Student: The target is a bacterial RelE-family toxin, with this sequence: MIQSFGDRETERLSAREPVPSLDPRIARVALRKLRQIDAACRLEDLRIPPGNRLELLRVDRAGQYSIRINDQWRICFKWGDAGPEGVEIVDYH

The starting nanobody, numbered sequentially along its chain, is: QVQLVESGGGLVQPGGSLRLSCAASGFTFENYIMYWVRQPPGKGLEWVSGIAPRSNFIIYADSVEGRFTIIRDNDKKMVYLQMTSLKTEDTAVYYCAKGNDSVYNYELDYEGQGTQVTVSS

Folding the sequences together gives this model.
């Protein structure tokens, strides 16, 4: 279960509220993946589907993981003792 | 040696049902995510479904969700795919695949010959 969000837009989308700044196609995929993150019991569950490309991040997001929405957009988060924290949709231009 | 042996394929009419089986050996089956993938005629592999070691996290491809059910039996080291409401686009060779434990390897490992599913009127 998601413990916290890294920004208000991700929190709003997870609550199924409109996020006008986000392309509707990206928002739909992101919401589906947020539901998967919320349901995951272990970090390794997020290797399903393999297209998530679960990855440990470095440098400015060291200690965080990401799963991909597409080649540009990701969902980043920490995996804490109680579950995912700081869950944030990020533009990886 | 990792071995995955698929069975249960066949010829069915649209709307029909099949249950595929995968017998696994050569690894600690109960520690690994297991997947079904398929290869339609003349196309590349498509991911179909995945199931966590304890069956407590299961995801389906959009094209099969609601029609297919993945099941595992850790005692028997088996994975199943219950397919219903089959469509002609489900025609493919179906493989089961073992996940891996590498953070950096995103490709699926499949070892079997697969089992042919043909959906045709």
């Amino acid at each position: 279960m998601i413990q916290s969000f890294g920004d208000r837009e991700t929190e709003r989308l997870s609550a199924r509220e409109p996020v006008p700044s986000l392309d509707p196609r990206i928002a739909r995929v992101a919401l589906r993946k947020l539901r998967q993150i919320d349901a995951a019991c272990r970090l390794e569950d997020l290797r399903i589907p393999p297209g998530n490309r679960l990855e440990l991040l470095r440098v400015d997001r060291a200690g965080q993981y990401s799963i991909r929405i597409n080649d540009q957009w990701r969902i980043c988060f920490k995996w804490g003792d109680a579950g995912p924290e700081g869950v944030e949709i990020v533009d990886y231009h | 040696q990792v071995q995955l042996v698929e069975s249960g394929g066949g010829l069915v009419q649209p709307g029909g049902s099949l249950r595929l089986s995968c017998a696994a050996s050569g690894f600690t089956f109960e520690n690994y995510i297991m997947y079904w993938v398929r290869q339609p005629p003349g196309k590349g592999l498509e991911w179909v479904s995945g199931i966590a070691p304890r069956s407590n996290f299961i995801i389906y491809a959009d094209s099969v969700e609601g029609r297919f059910t993945i099941i595992r039996d850790n005692d028997k080291k088996m994975v199943y795919l219950q397919m219903t409401s089959l469509k002609t686009e489900d025609t493919a060779v179906y493989y089961c695949a073992k996940g891996n434990d590498s953070v950096y390897n995103y490709e699926l490992d499949y070892e079997g010959q697969g089992t042919q599913v043909t959906v045709s009127s």

Tutor: All the structures here, and every verdict on whether binding rises, falls or holds steady, are computed rather than measured.

Student: What does S102W do to the nanobody?

Tutor: It brings a large predicted loss. Ser102 makes a backbone hydrogen bond to target Arg47, but with tryptophan no reliable bound arrangement emerges. The bulky ring may not fit there. The starting design remains the baseline.

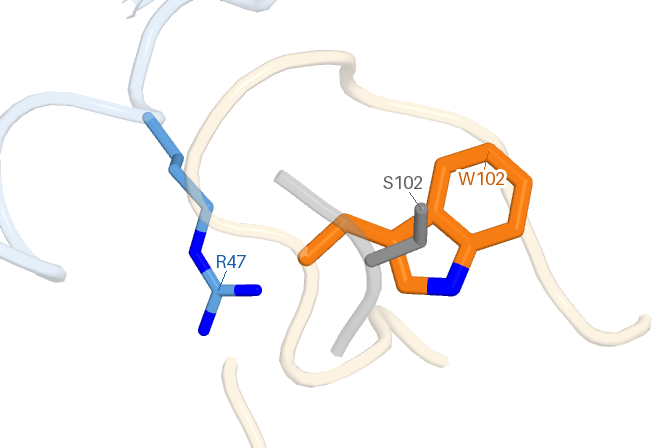
S102W beside target Arg47, with the old side chain in gray, the new one in orange and the target in blue. Here and below, any dashes link polar atoms that lie close in one sampled model; some don't hold up in repeat predictions, and the text doesn't count them.

Student: What about F57S?

Tutor: That is computed to be strongly unfavorable. Phe57 rests against target Gln36, Ala39, Ala40, Asp45 and Ile48, whereas the serine candidate cannot be placed with confidence. A small polar group probably leaves this partly hydrophobic patch uncovered.

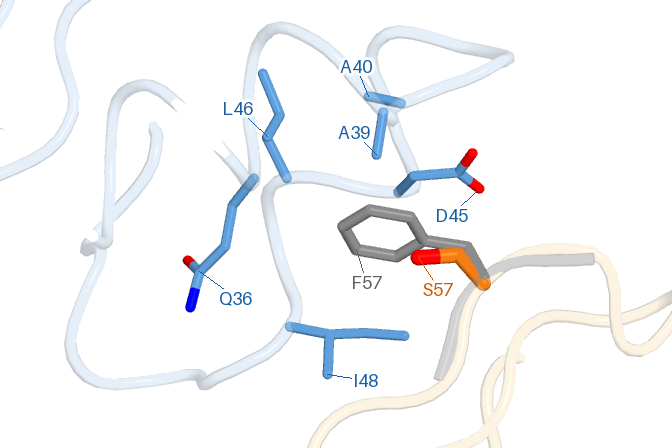
F57S laid onto the earlier design's pose, with target Gln36, Ala39, Ala40, Asp45 and Ile48.

Student: How does R54E fare?

Tutor: It gives a predicted gain and becomes the baseline. Arg54 has no consistent partner, while Glu54 just reaches target Arg42. With so little contact, the likely benefit is electrostatic: a negative charge replaces a positive one near that arginine.

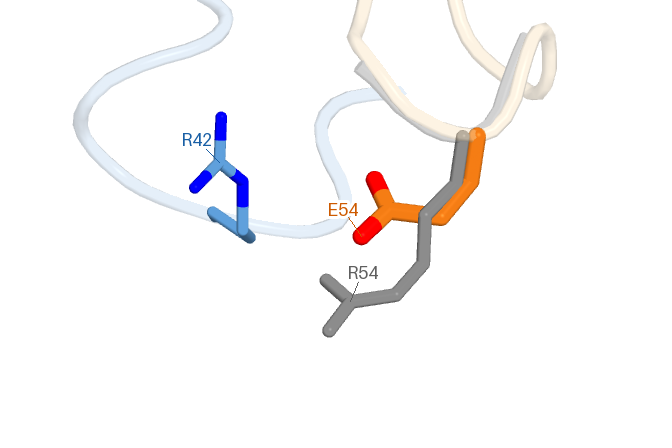
R54E next to target Arg42.

Student: And G50Y?

Tutor: The predicted loss is large. Gly50 only grazes target Ile48, and tyrosine leaves the complex without a dependable model. There may be little room for a side chain here.

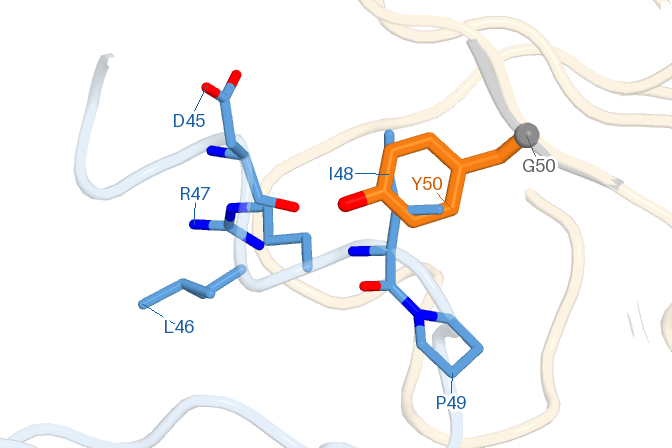
G50Y superimposed on the earlier design's pose, with target Asp45 through Pro49.

Student: What happens with P53R?

Tutor: This replacement is computed to be favorable and joins Glu54 in the baseline. Pro53 merely brushes target Arg42. Arg53 sits close to that like charge, but lies against target Glu44 and forms a salt bridge with it. Binder Ile33 also gains contact with that glutamate, and binder Glu54 now forms a salt bridge with target Arg42. The two charge pairs plausibly outweigh the repulsion.

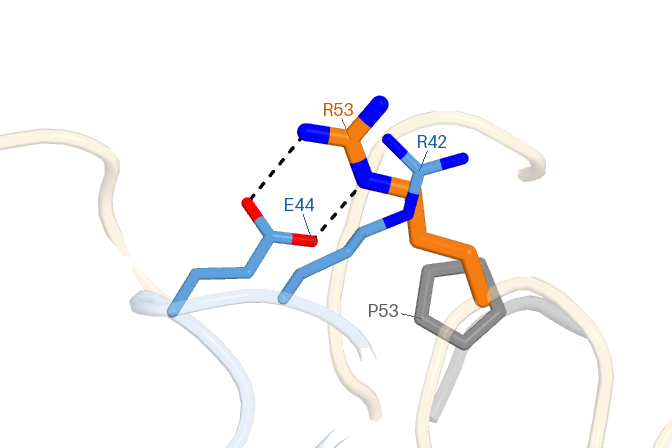
P53R with target Arg42 and Glu44.

Student: How does F57L compare with that baseline?

Tutor: It is a large predicted loss. Leucine keeps target Gln36 and Asp45 but gives up Ala39, Ala40 and Ile48. Binder Tyr35 loses its hydrogen bond to the target Arg47 backbone, and binder Arg53 shifts its packing from target Glu44 to Arg42. New hydrogen bonds, from binder Asn56 to target Asp45 and binder Tyr106 to the target Leu54 backbone, do not compensate. The patch seems to need the ring's breadth as well as its hydrophobicity.

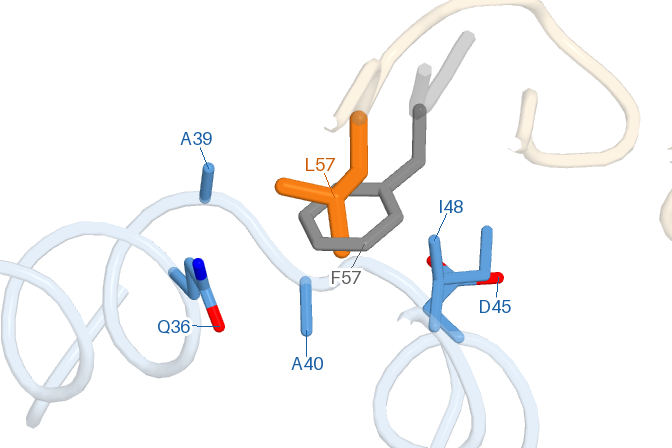
F57L among target Gln36, Ala39, Ala40, Asp45 and Ile48.

Student: What does R53K do?

Tutor: It is computed to be unfavorable. Lysine keeps the packing and salt bridge with target Glu44 and stays near target Arg42, while binder Ile33 adds contact with target Arg47. These contacts do not explain the loss, though arginine's broader charged group may pair better with glutamate.

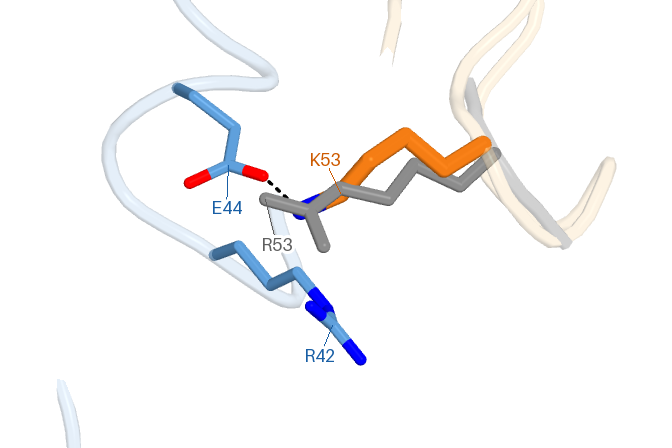
R53K with target Arg42 and Glu44.

Student: What about V103I?

Tutor: A predicted gain, so Ile103 enters the baseline. Val103 leans on target Leu56, whereas Ile103 makes a backbone hydrogen bond to target Arg47. Since an isoleucine side chain cannot form hydrogen bonds, its extra carbon presumably helps by changing how the loop sits.

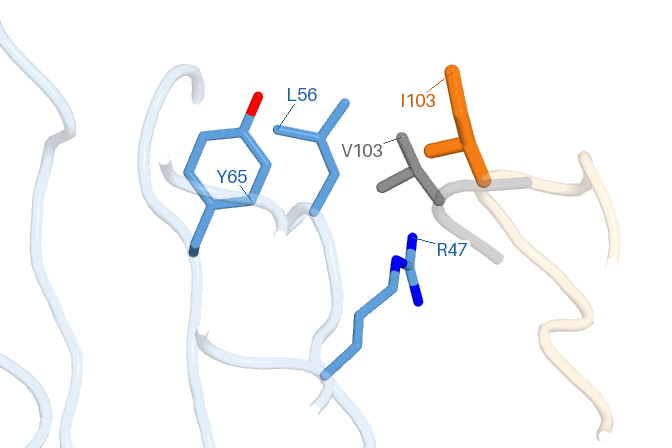
V103I with target Arg47, Leu56 and Tyr65.

Student: How does the I51F candidate do?

Tutor: It is computed to be highly unfavorable. Ile51 has only marginal contact with target Ile48, and with phenylalanine the binding geometry becomes uncertain. The ring may disturb the nanobody's own packing.

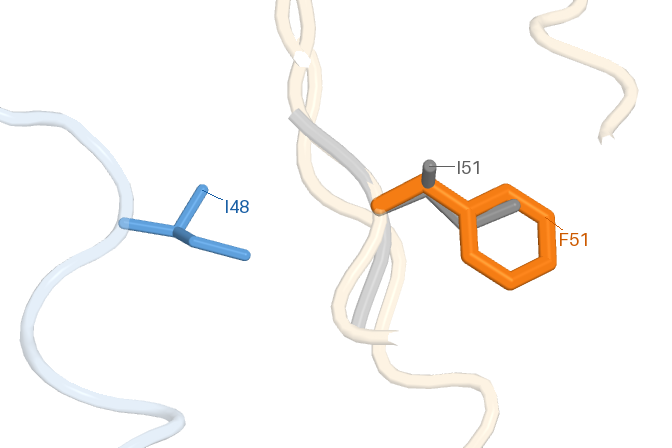
I51F near target Ile48.

Student: And I51M at the same position?

Tutor: Again the predicted loss is large. Methionine skims target Ile48 just as isoleucine does, but binder Ile33 loses contact with target Glu44. Both replacements suggest that branched Ile51 supports the shape of the binding surface.

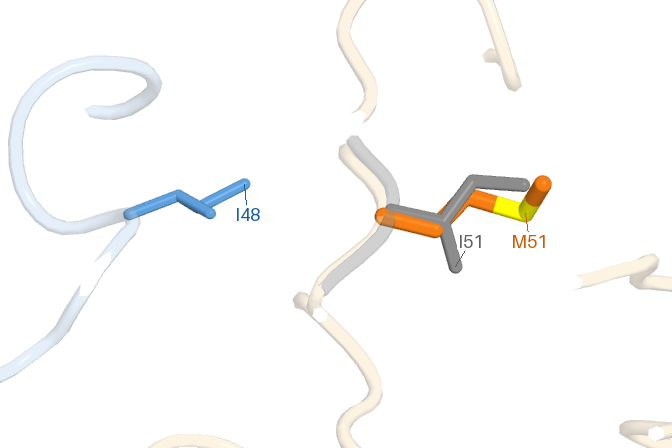
I51M near target Ile48.

Student: What comes of A52G?

Tutor: It is computed to be strongly unfavorable. Either residue lightly touches target Asp45 and Ile48, and binder Asn100 even gains a backbone hydrogen bond to target Arg47, so the contacts offer no explanation. Glycine might loosen the loop carrying binder Arg53 and Glu54.

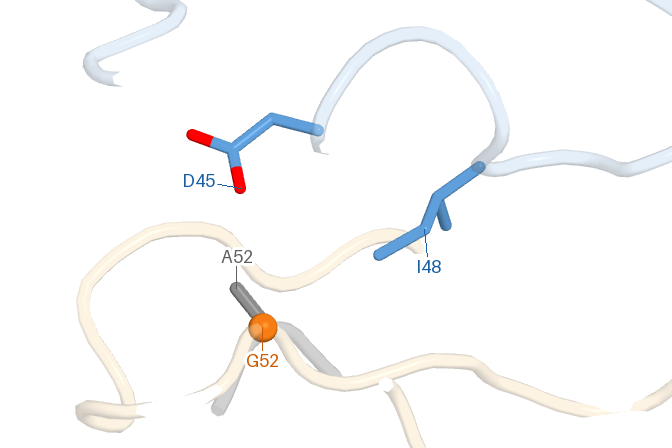
A52G with target Asp45 and Ile48.

Student: What about N56H?

Tutor: Predicted binding is essentially unchanged, and the baseline keeps Asn56. Asparagine scarcely meets target Cys41, while histidine presses against target Cys41 and Asp45 and hydrogen-bonds to the latter. The cost of stripping water from polar groups may cancel the added contact.

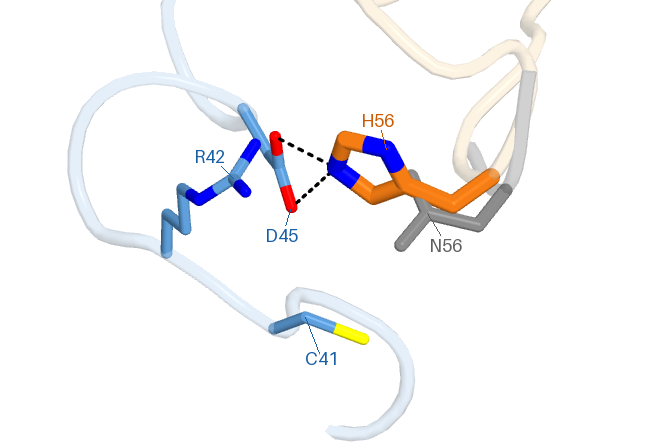
N56H with target Cys41, Arg42 and Asp45.

Student: How does E54G turn out?

Tutor: As a large predicted loss. The salt bridge to target Arg42 gives way to a glancing contact. Glutamate has now outperformed both arginine and glycine, suggesting that its negative charge matters, although glycine's flexibility could also contribute.

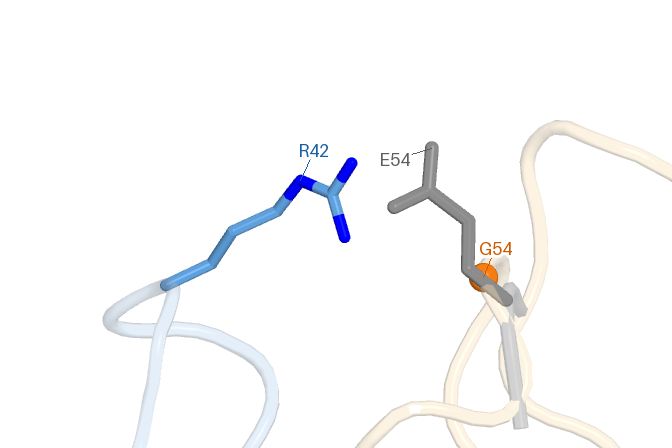
E54G next to target Arg42.

Student: And S102A?

Tutor: That replacement is computed to be unfavorable. In this baseline Ser102 only brushes target Arg47. Alanine makes a backbone hydrogen bond to it, and binder Tyr104 gains contact with target Glu55, which leaves the loss unexplained. Perhaps the serine hydroxyl helps organize its own loop.

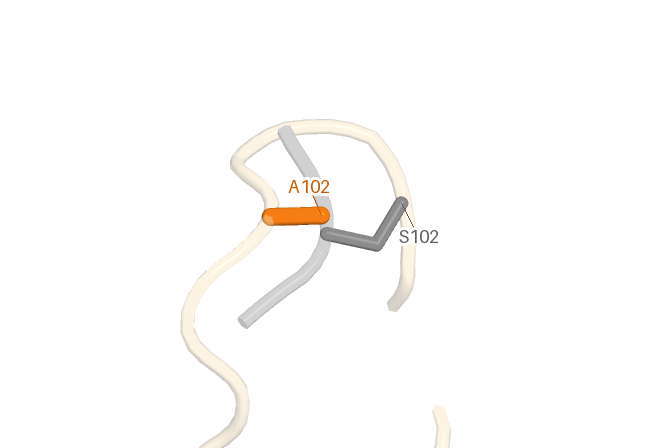
S102A, with no target residue near enough to be drawn.

Student: What does R53Y do?

Tutor: It produces a large predicted loss. Arg53 pairs with target Glu44, while the tyrosine candidate has no trustworthy placement. A neutral, rigid ring cannot supply that salt bridge and may also fit poorly.

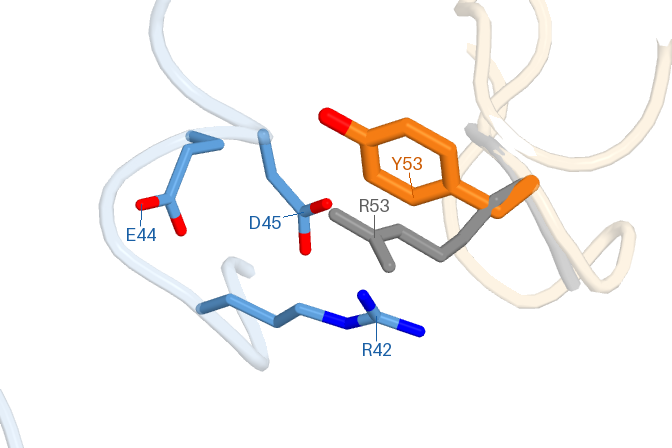
R53Y with target Arg42, Glu44 and Asp45.

Student: How about L108I?

Tutor: It is computed to be about neutral, so Leu108 stays. Leucine grazes target Pro50 and isoleucine sits more fully against it. The position appears to tolerate either hydrophobic shape.

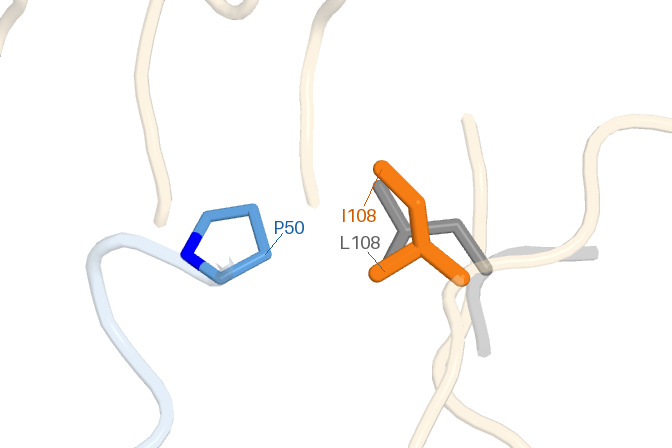
L108I beside target Pro50.

Student: What is the effect of I33V?

Tutor: A predicted loss. Both residues contact target Glu44 and Ile48, so no missing partner accounts for it. Valine, one carbon smaller, may fill the space less snugly.

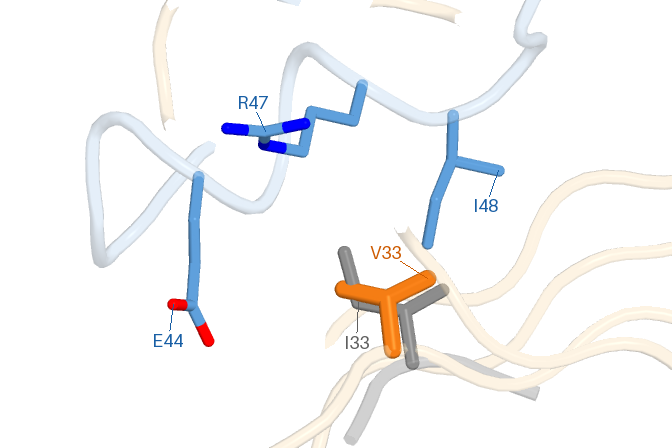
I33V with target Glu44, Arg47 and Ile48.

Student: And Y35V?

Tutor: This candidate is computed to be strongly unfavorable. Tyr35 hydrogen-bonds to the target Arg47 backbone and lies against target Ile48 and Pro50. Valine keeps no stable target contact, presumably because it lacks both the reach and the hydroxyl.

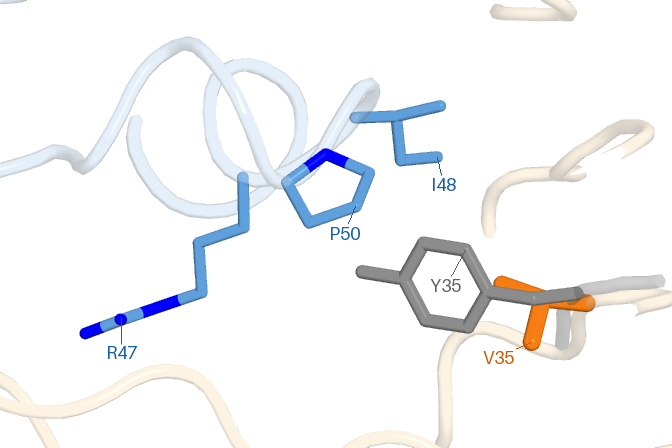
Y35V with target Arg47, Ile48 and Pro50.

Student: Which design ranks highest overall?

Tutor: The one carrying P53R+R54E+V103I, a large predicted gain over the start, with a confidently modelled interface. Its sequence is: QVQLVESGGGLVQPGGSLRLSCAASGFTFENYIMYWVRQPPGKGLEWVSGIARESNFIIYADSVEGRFTIIRDNDKKMVYLQMTSLKTEDTAVYYCAKGNDSIYNYELDYEGQGTQVTVSS

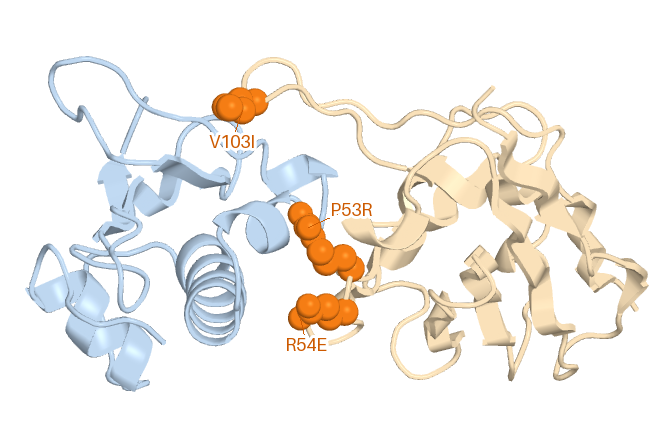
The whole final complex, with the target pale blue, the binder pale orange and the side chains that differ from the start as orange spheres.

Student: So what does this target want from a binder?

Tutor: The predictions favor aromatic and hydrophobic coverage around target Ile48. Binder Phe57 spreads its ring from there across target Gln36, Ala39, Ala40 and Asp45. Binder Tyr35 covers target Ile48 and Pro50 while hydrogen-bonding to the Arg47 backbone, and binder position 33 prefers isoleucine to valine. Binder Trp47 meets target Pro49 and Pro50, and binder Ile59 meets target Gln36 and Ile48, though no candidate tests either.

Beside that patch, they favor complementary charges: binder Arg53, in preference to lysine, for target Glu44, and binder Glu54 for target Arg42. In the binder loop facing target Arg47, they favor Ser102 and Ile103. Binder positions 56 and 108 each tolerate the one alternative tried.

The predictions argue against shrinking the binder's aromatics at 35 and 57, removing the charges at 53 and 54, putting large rings at 50 or 102, or disturbing Ile51 and Ala52, which seem to matter despite hardly meeting the target.